# Nanobody substitutions against a Xanthomonas sensor histidine kinase

The target was a sensor histidine kinase from Xanthomonas, possibly a single domain of the protein.

Target sequence: MRDRYRQIVALSRDCIKEIDLDGRITSVNLNGLVGLGASSADQVLARPWRELWPPEAAAMVGAAMAAAAKGATREFEASCVNLAGVRQTWQAVTSPLFDEQGKVEAILAVSKNVSDRRALEAAFHTLDSTLTAERAFSTNA

The starting design was a nanobody (VHH) of 115 residues.

Starting sequence: QVQLQESGGGLVQAGGSLRLSCAVSGITFRSAVMYWYRQAPGKQRELVAIILYYGFTLYADSAKGRFTISRDNTKNTVYLQMDNLKPEDTAVYYCNARYGDDEYWGQGTQVTVSS

Here is the predicted structure of the unmutated complex.
């Protein structure tokens, strides 16, 4: 069971992190480190997860962690600049991890990098807005 | 209009110290990730240090243990404290900000370390 879990986590293309109830990262999978732009796990382990996000996302990240600490699952999307200086947009799900007595002992954060999809959508929106402006300009002429 | 203004460069003897400053205007500074880069003559520009929103820091191997990056969000300023300077640290030092989708560069400040 634990070996299968470790294989699934290691092979996942998502960033998978465990976070303690103080909000500090206690584990991260390999693809999570790549997405964070970290060259080794020690750059992120024991650090507050909230500190990887800009202040405008901090309330959303804090609320997601607080909800998970109370047993609830949350989903949010936010952008940050990673440790390699690359701007990325992440779609994250936070879930409680329970001990054998059914009490929340940690938080699981699973994040999908949606940067490429969002960049493509933004480019399409810019093109569409340009075409709309050209039509309005032509109509008024 | 975004401006990054470096200061604090100059000539220093080997073993000495300098503190570089980069004052930032035109963006919400506390939401920017700040970088120091350097470029020696005839060499590629290289990363020195990074500081994230709340003070999380990363250093190039050449800077670890000698250089300290810090930020003061009330003054919109990032610093690079450089201790135990070596002639190999001679370079133009550049401040860089990444804010939203955009990247901004300062004009650079010269640091020269003599033997």
């Amino acid at each position: 069971m634990r070996d299968r879990y470790r294989q699934i986590v290691a092979l996942s293309r998502d960033c998978i992190k465990e976070i303690d109830l103080d909000g500090r990262i206690t584990s991260v999978n390999l693809n999570g480190l790549v997405g964070l732009g970290a060259s080794s796990a020690d750059q992120v382990l024991a650090r507050p997860w909230r500190e990887l996000w800009p202040p405008e996302a901090a309330a959303m990240v804090g609320a997601a962690m607080a909800a998970a600490a109370k047993g609830a699952t949350r989903e949010f999307e936010a952008s940050c600049v990673n440790l390699a200086g690359v701007r990325q947009t992440w779609q994250a799900v936070t879930s409680p991890l329970f001990d054998e007595q059914g009490k929340v002992e940690a938080i699981l954060a699973v994040s999908k990098n949606v940067s490429d999809r969002r960049a493509l959508e933004a480019a399409f929106h810019t093109l569409d807005s340009t075409l709309t402006a050209e039509r309005a300009f032509s109509t008024n002429a | 209009q975004v401006q990054l203004q470096e200061s604090g460069g100059g000539l220093v003897q080997a073993g000495g110290s300098l503190r570089l400053s980069c004052a930032v205007s035109g963006i919400t500074f506390r939401s920017a990730v700040m970088y120091w880069y350097r470029q020696a003559p005839g060499k590629q520009r290289e990363l020195v240090a990074i500081i994230l929103y709340y003070g999380f820091t990363l250093y190039a191997d050449s800077a670890k243990g000698r250089f300290t990056i810090s930020r003061d969000n009330t003054k919109n300023t990032v610093y690079l404290q450089m201790d135990n300077l070596k002639p190999e640290d001679t370079a133009v030092y550049y401040c860089n900000a990444r804010y939203g989708d955009d990247e901004y560069w300062g004009q650079g400040t010269q640091v020269t370390v003599s033997s």

All structures and binding effects described here were computed, and none was measured. The starting nanobody could not be placed reliably on the target, so it had no dependable contacts. It served as the first reference, the design on which each variant was built and against which it was compared. Residues are numbered sequentially along each chain, without an antibody numbering scheme.

## 1. Ser31Asn

This substitution replaced a small hydroxyl side chain in CDR1 with a longer amide. Ser31 had no established partner on the target. According to the structural model, Ser31Asn decreased binding. The variant's placement was also uncertain, so no contact could account for the loss. Ser31 was retained.

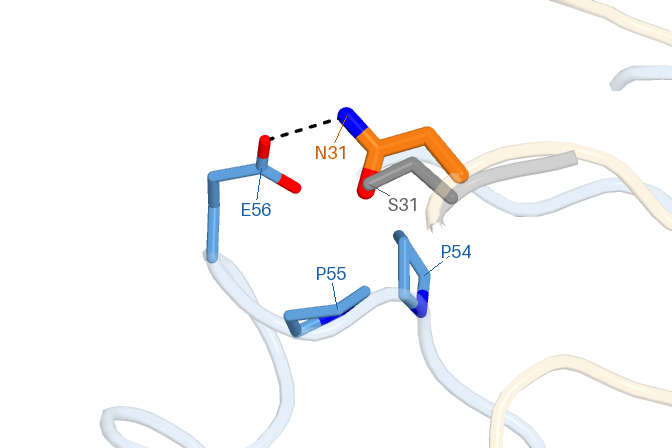
Ser31Asn near target Pro54, Pro55 and Glu56, with the old side chain gray, the new one orange and target residues blue. Only one of the repeated predictions is pictured each time, with dashes for its possible hydrogen bonds; the text follows the consensus of the predictions, so the two can differ.

## 2. Asp101Glu

In CDR3, Asp101, which had no assignable contacts, was lengthened by a methylene group with its negative charge preserved. The predicted binding outlook for Asp101Glu was neutral. The complex remained poorly defined, and the extra reach brought no evident benefit. The reference was unchanged.

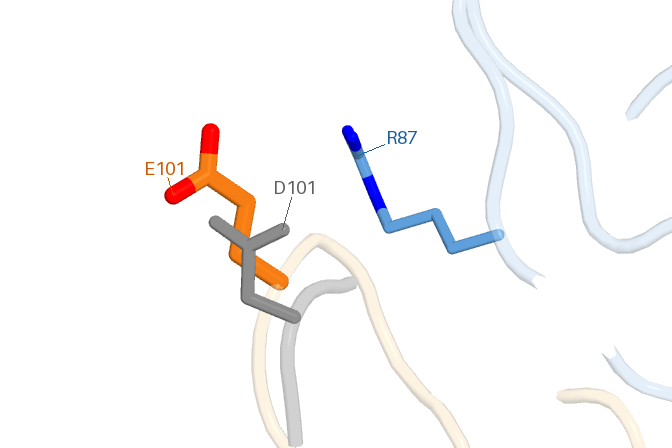
Asp101Glu with target Arg87.

## 3. Ser31Tyr

Ser31, still without a known partner, was exchanged for a large aromatic residue. With Ser31Tyr, predicted binding weakened. No trustworthy pose emerged to show why. Together with the asparagine result, this suggested that enlarging position 31 was unhelpful, and serine stayed.

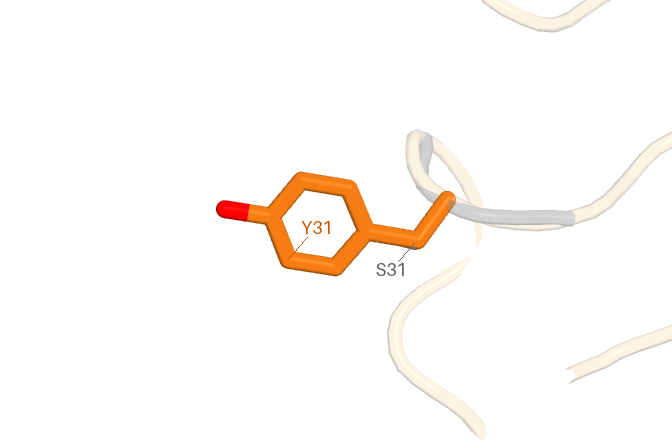
Ser31Tyr, with the old binder overlaid on the new pose and no target residue near enough to draw.

## 4. Tyr54Lys

Tyr54 in CDR2, whose contacts were undetermined, gave way to a flexible, positively charged lysine. Judging by the computation, Tyr54Lys probably impaired binding. The variant had no settled position either, leaving it unclear whether the lost ring or the added charge mattered. Tyr54 was kept.

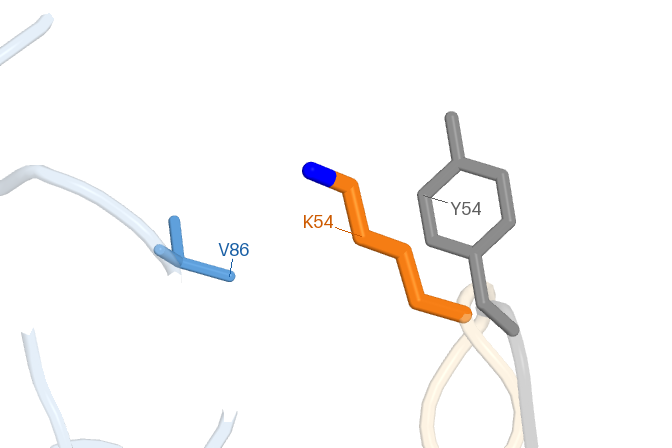
Tyr54Lys near target Val86, with the old binder overlaid on the new pose.

## 5. Val33Ile

Val33 in CDR1 had no defined target contact, and isoleucine extended its branched hydrophobic side chain by one carbon. The sequence containing Val33Ile was predicted to bind more loosely. Its orientation on the target was unresolved, so the cause remained unknown. The starting design continued as the reference.

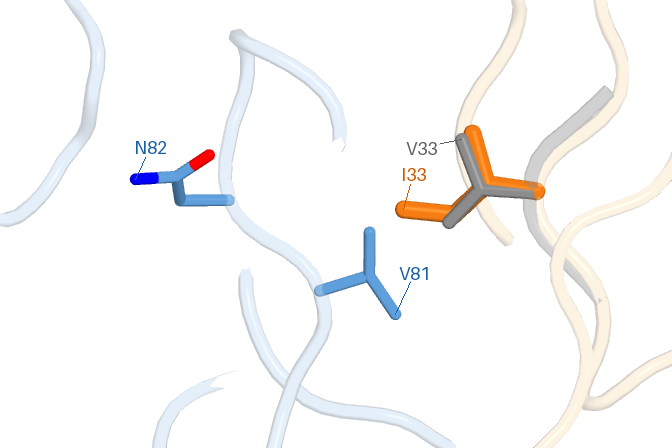
Val33Ile with target Val81 and Asn82.

## 6. Phe56Ile

This CDR2 substitution exchanged the flat ring of Phe56, which had no reliable contacts, for a compact aliphatic side chain. When Phe56Ile was introduced, the model predicted tighter binding.

The nanobody now adopted a credible pose, with Ile56 resting against target Arg47 and Glu51. Although charged at their tips, both residues have hydrocarbon stems that can support nonpolar packing. Isoleucine may have fitted that surface better than the broad ring. The variant became the reference.

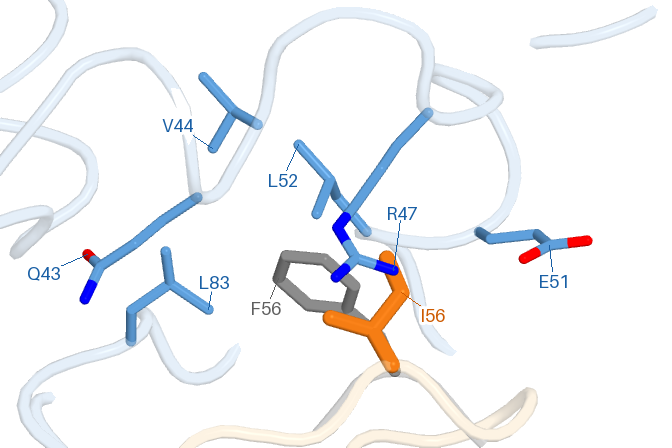
Phe56Ile among target Gln43, Val44, Arg47, Glu51, Leu52 and Leu83.

## 7. Ile56Leu

Ile56, lying against target Arg47 and Glu51, was replaced by its isomer, moving the branch one carbon away from the backbone. According to the structural model, Ile56Leu decreased binding.

The well-defined pose disappeared. Leucine and phenylalanine are both hydrophobic, yet neither supported a clear placement, so the position seemed to depend on the shape of isoleucine and its branch at the beta carbon. Ile56 remained.

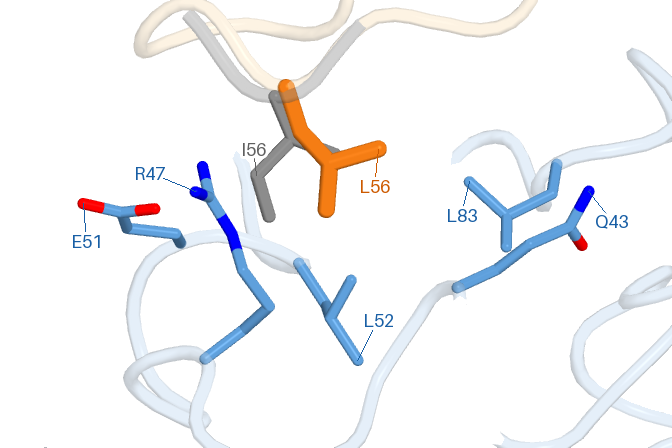
Ile56Leu with target Gln43, Arg47, Glu51, Leu52 and Leu83.

## 8. Leu58Asn

Leu58 in CDR2 made nonpolar contact with target Gln43 and Leu83. Asparagine offered a similar shape with a polar end. The computed binding outlook for Leu58Asn was positive.

Asn58 still leaned on target Leu83, and it formed hydrogen bonds to that residue's backbone and to Gln43. Nearby, the binder's Ile56 gained packing with target Leu52 and Leu83, and the backbone of binder Thr57 bonded to Gln43. Elsewhere, binder Tyr35 lost a hydrogen bond to the target's Gly85 backbone, and binder Asp101 stopped packing against target Arg87.

The amide probably suited polar groups that leucine could only cover, letting CDR2 settle more closely. Leu58Asn was carried forward alongside Phe56Ile.

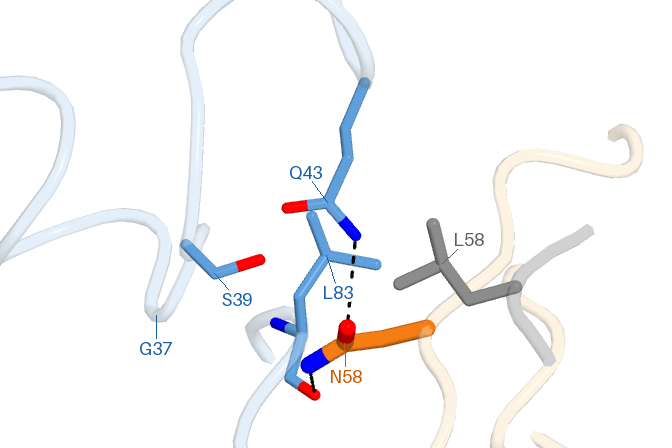
Leu58Asn with target Gly37, Ser39, Gln43 and Leu83.

## 9. Thr57Ala

Thr57 in CDR2 formed a hydrogen bond to target Gln43 through its backbone. Alanine trimmed the side chain to a methyl group. With Thr57Ala, predicted binding held steady.

Ala57 only grazed target Gln43 and Leu83, while binder Asn58 acquired a hydrogen bond to the backbone of target Gly37. The gain may have offset the loss, and the threonine side chain appeared dispensable. The reference kept Thr57.

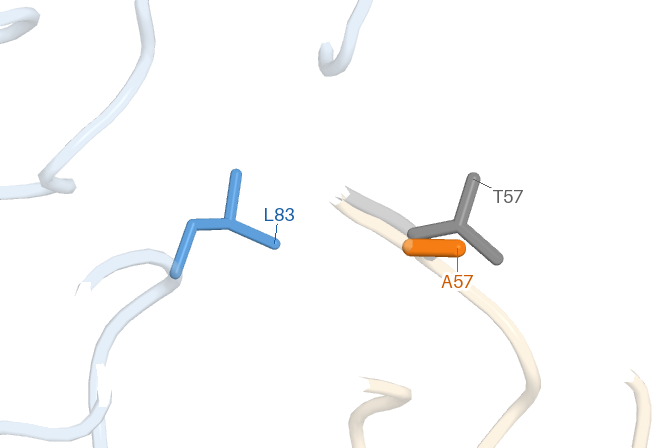
Thr57Ala beside target Leu83.

## 10. Leu52Pro

The binder's Leu52, in CDR2, sat against target Leu83 and was changed to proline. By the model's estimate, Leu52Pro probably impaired binding severely.

The nanobody could no longer be positioned with confidence. Proline shortens the hydrophobic side chain, removes the backbone amide hydrogen and restricts rotation, so it may have both weakened the packing and distorted CDR2. The substitution was dropped.

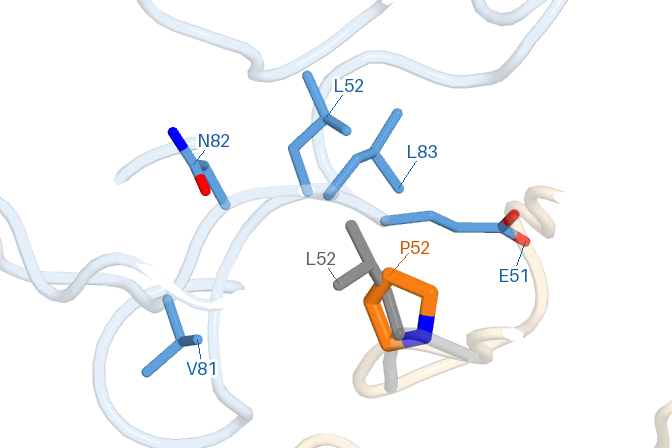
Binder Leu52Pro with the target's Glu51, Leu52, Val81, Asn82 and Leu83.

## 11. Arg30Met

Arg30 in CDR1 lay against target Pro55. Methionine preserved a long, flexible chain but removed the charge. The sequence containing Arg30Met was predicted to bind about as tightly as the reference.

Met30 rested on the same proline, suggesting that this contact relied on the nonpolar part of the side chain and had little use for the charge. Arg30 was left in place.

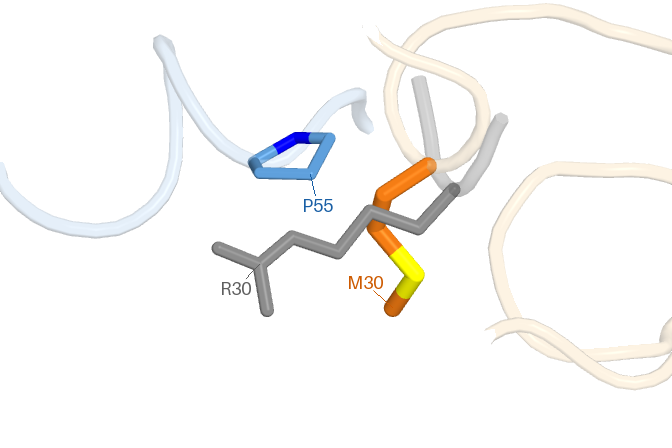
Arg30Met beside target Pro55.

## 12. Ser31Gly

In the current reference, Ser31 formed a hydrogen bond with target Glu56. Glycine removed the side chain altogether. On introducing Ser31Gly, the prediction was looser binding.

Gly31 lacked that bond and made only marginal contact with target Pro55. Asparagine and tyrosine had also fared worse, though in the starting design with its uncertain pose. The position seemed to favor a short hydroxyl able to donate to the glutamate, and Ser31 was retained.

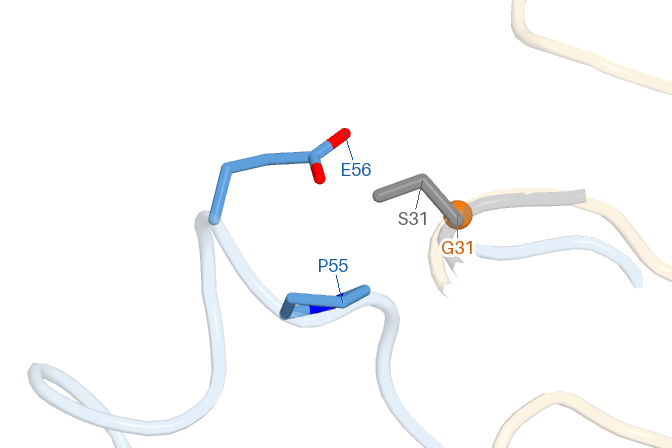
Ser31Gly with target Pro55 and Glu56.

## 13. Asn58Ser

Asn58 formed hydrogen bonds to target Gln43 and the Leu83 backbone, and also packed against Leu83. Serine made the position smaller while keeping it polar. According to the structural model, Asn58Ser left binding essentially unaffected.

Ser58 merely brushed those target residues, and the bond from binder Thr57 to Gln43 was lost. The contacts did not explain the steady result. They did suggest that asparagine's particular bonds were not essential, and that its earlier advantage came partly from removing leucine from polar surroundings. Asn58 stayed in the reference.

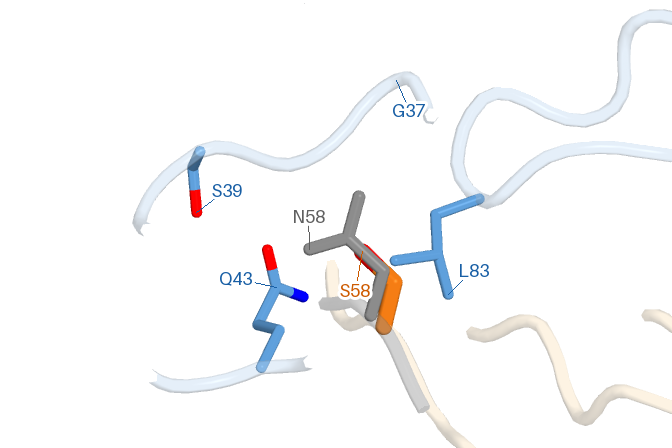
Asn58Ser with target Gly37, Ser39, Gln43 and Leu83.

## 14. Leu52Tyr

The binder's Leu52, in contact with target Leu83, was replaced by a larger aromatic residue bearing a hydroxyl. The predicted binding outlook for Leu52Tyr was strongly negative.

Tyr52 packed against target Asn82 and Leu83 and formed hydrogen bonds to their backbones. Its neighbors in the binder lost contacts, however: Ile56 with the target's Leu52, Thr57 with Gln43, and Asn58 its packing with Leu83. The ring probably gained its own interactions by displacing the rest of CDR2. Considered with proline, this pointed to a need for leucine's size and shape, and leucine was kept.

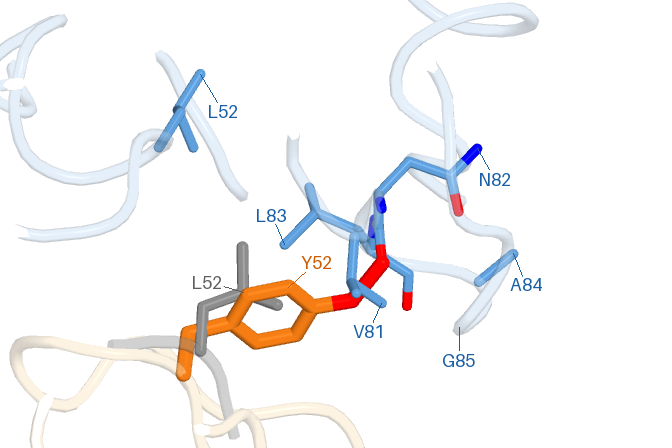
Binder Leu52Tyr with the target's Leu52, Val81, Asn82, Leu83, Ala84 and Gly85.

## 15. Tyr35Thr

Tyr35, at the end of CDR1, lay against target Gly85. Threonine replaced its ring with a short, branched polar side chain. With Tyr35Thr, predicted binding improved greatly.

Thr35 itself made no persistent contact with the target. Instead, binder Arg98 in CDR3 gained packing against target Val81 and Gly85, and binder Asn58 added a hydrogen bond to the target's Gly37 backbone. The tyrosine had probably occupied space that Arg98 could use better. This variant became the reference, carrying both earlier substitutions.

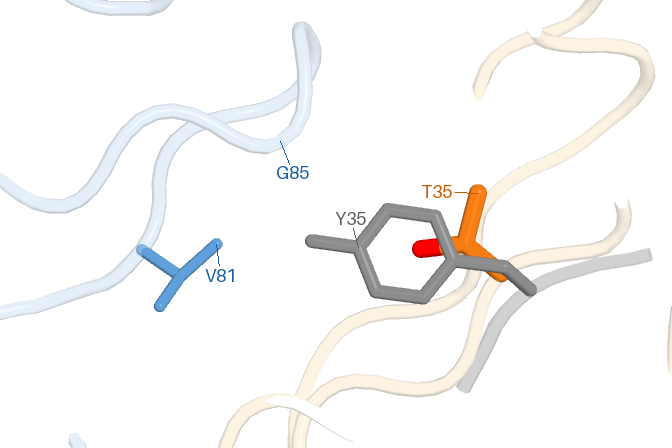
Tyr35Thr with target Val81 and Gly85.

## 16. Asn58Ile

Asn58 now formed hydrogen bonds to target Gln43 and the backbones of Gly37 and Leu83, while also packing against Leu83. It was changed to the branched, nonpolar isoleucine. In the model, Asn58Ile probably impaired binding substantially.

Ile58 touched target Gln43 and Leu83 without the hydrogen bonds. Binder Ile50 and Ile56 lost their packing against Leu83, and binder Thr57 lost its bond to Gln43. Since serine had been tolerated in the previous reference and leucine had been less favorable, hydrophobic bulk in this polar site was a likelier cause than the missing bonds alone. Asn58 was retained.

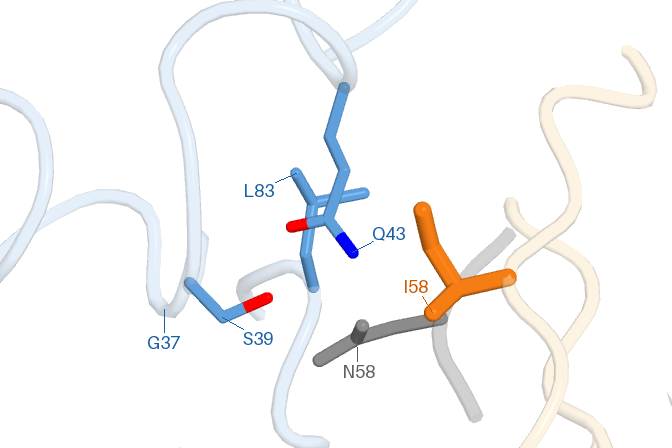
Asn58Ile with target Gly37, Ser39, Gln43 and Leu83.

## The final design and what the target favors

The best design combined Tyr35Thr/Phe56Ile/Leu58Asn. It was predicted to bind far better than the starting nanobody, with a confidently modelled interface.

Final sequence: QVQLQESGGGLVQAGGSLRLSCAVSGITFRSAVMTWYRQAPGKQRELVAIILYYGITNYADSAKGRFTISRDNTKNTVYLQMDNLKPEDTAVYYCNARYGDDEYWGQGTQVTVSS

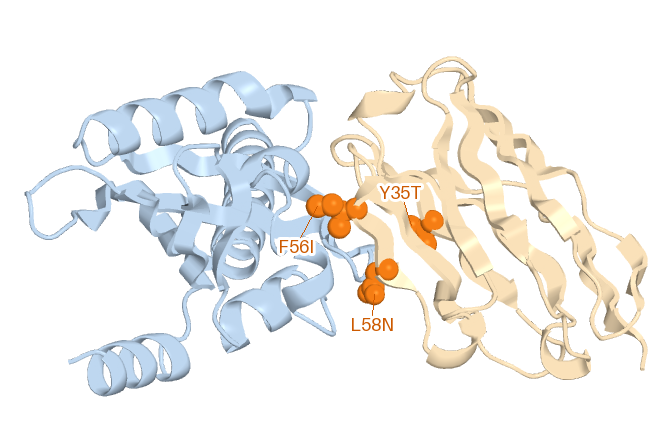
The final complex, with the target pale blue, the binder pale orange and side chains that differ from the start shown as orange spheres.

CDR2 carried most of the modelled interface, with binder Ile50, Leu52, Ile56 and Asn58 gathered around target Leu83. The predictions favored leucine at binder position 52, isoleucine at 56 and a small polar residue at 58, either asparagine or serine. Binder Tyr53, which was never varied, lay against target Leu52, Trp53, Pro54 and Pro55 and bonded to the Val81 backbone. Tyr54, preferred over lysine, met target Glu51 and Pro55 and bonded through its backbone to Arg47.

In CDR1, the predictions favored Ser31 facing target Glu56, Val33 against target Val81, and the smaller threonine at position 35, apparently to leave room for Arg98. In CDR3, Arg98 contacted target Val81 and Gly85, while target Arg87 formed a hydrogen bond with the Gly100 backbone and a salt bridge with Asp101. Binder positions 30, 57 and 101 each tolerated the one alternative tried.

The predictions argued against proline or tyrosine at binder position 52, phenylalanine or leucine at 56, bulky hydrophobic residues at 58, tyrosine at 35, and enlarging Val33 or changing the size of Ser31. Overall, they favored side chains that fitted the surface around target Leu83 and Val81 while leaving their neighbors room to make contact too.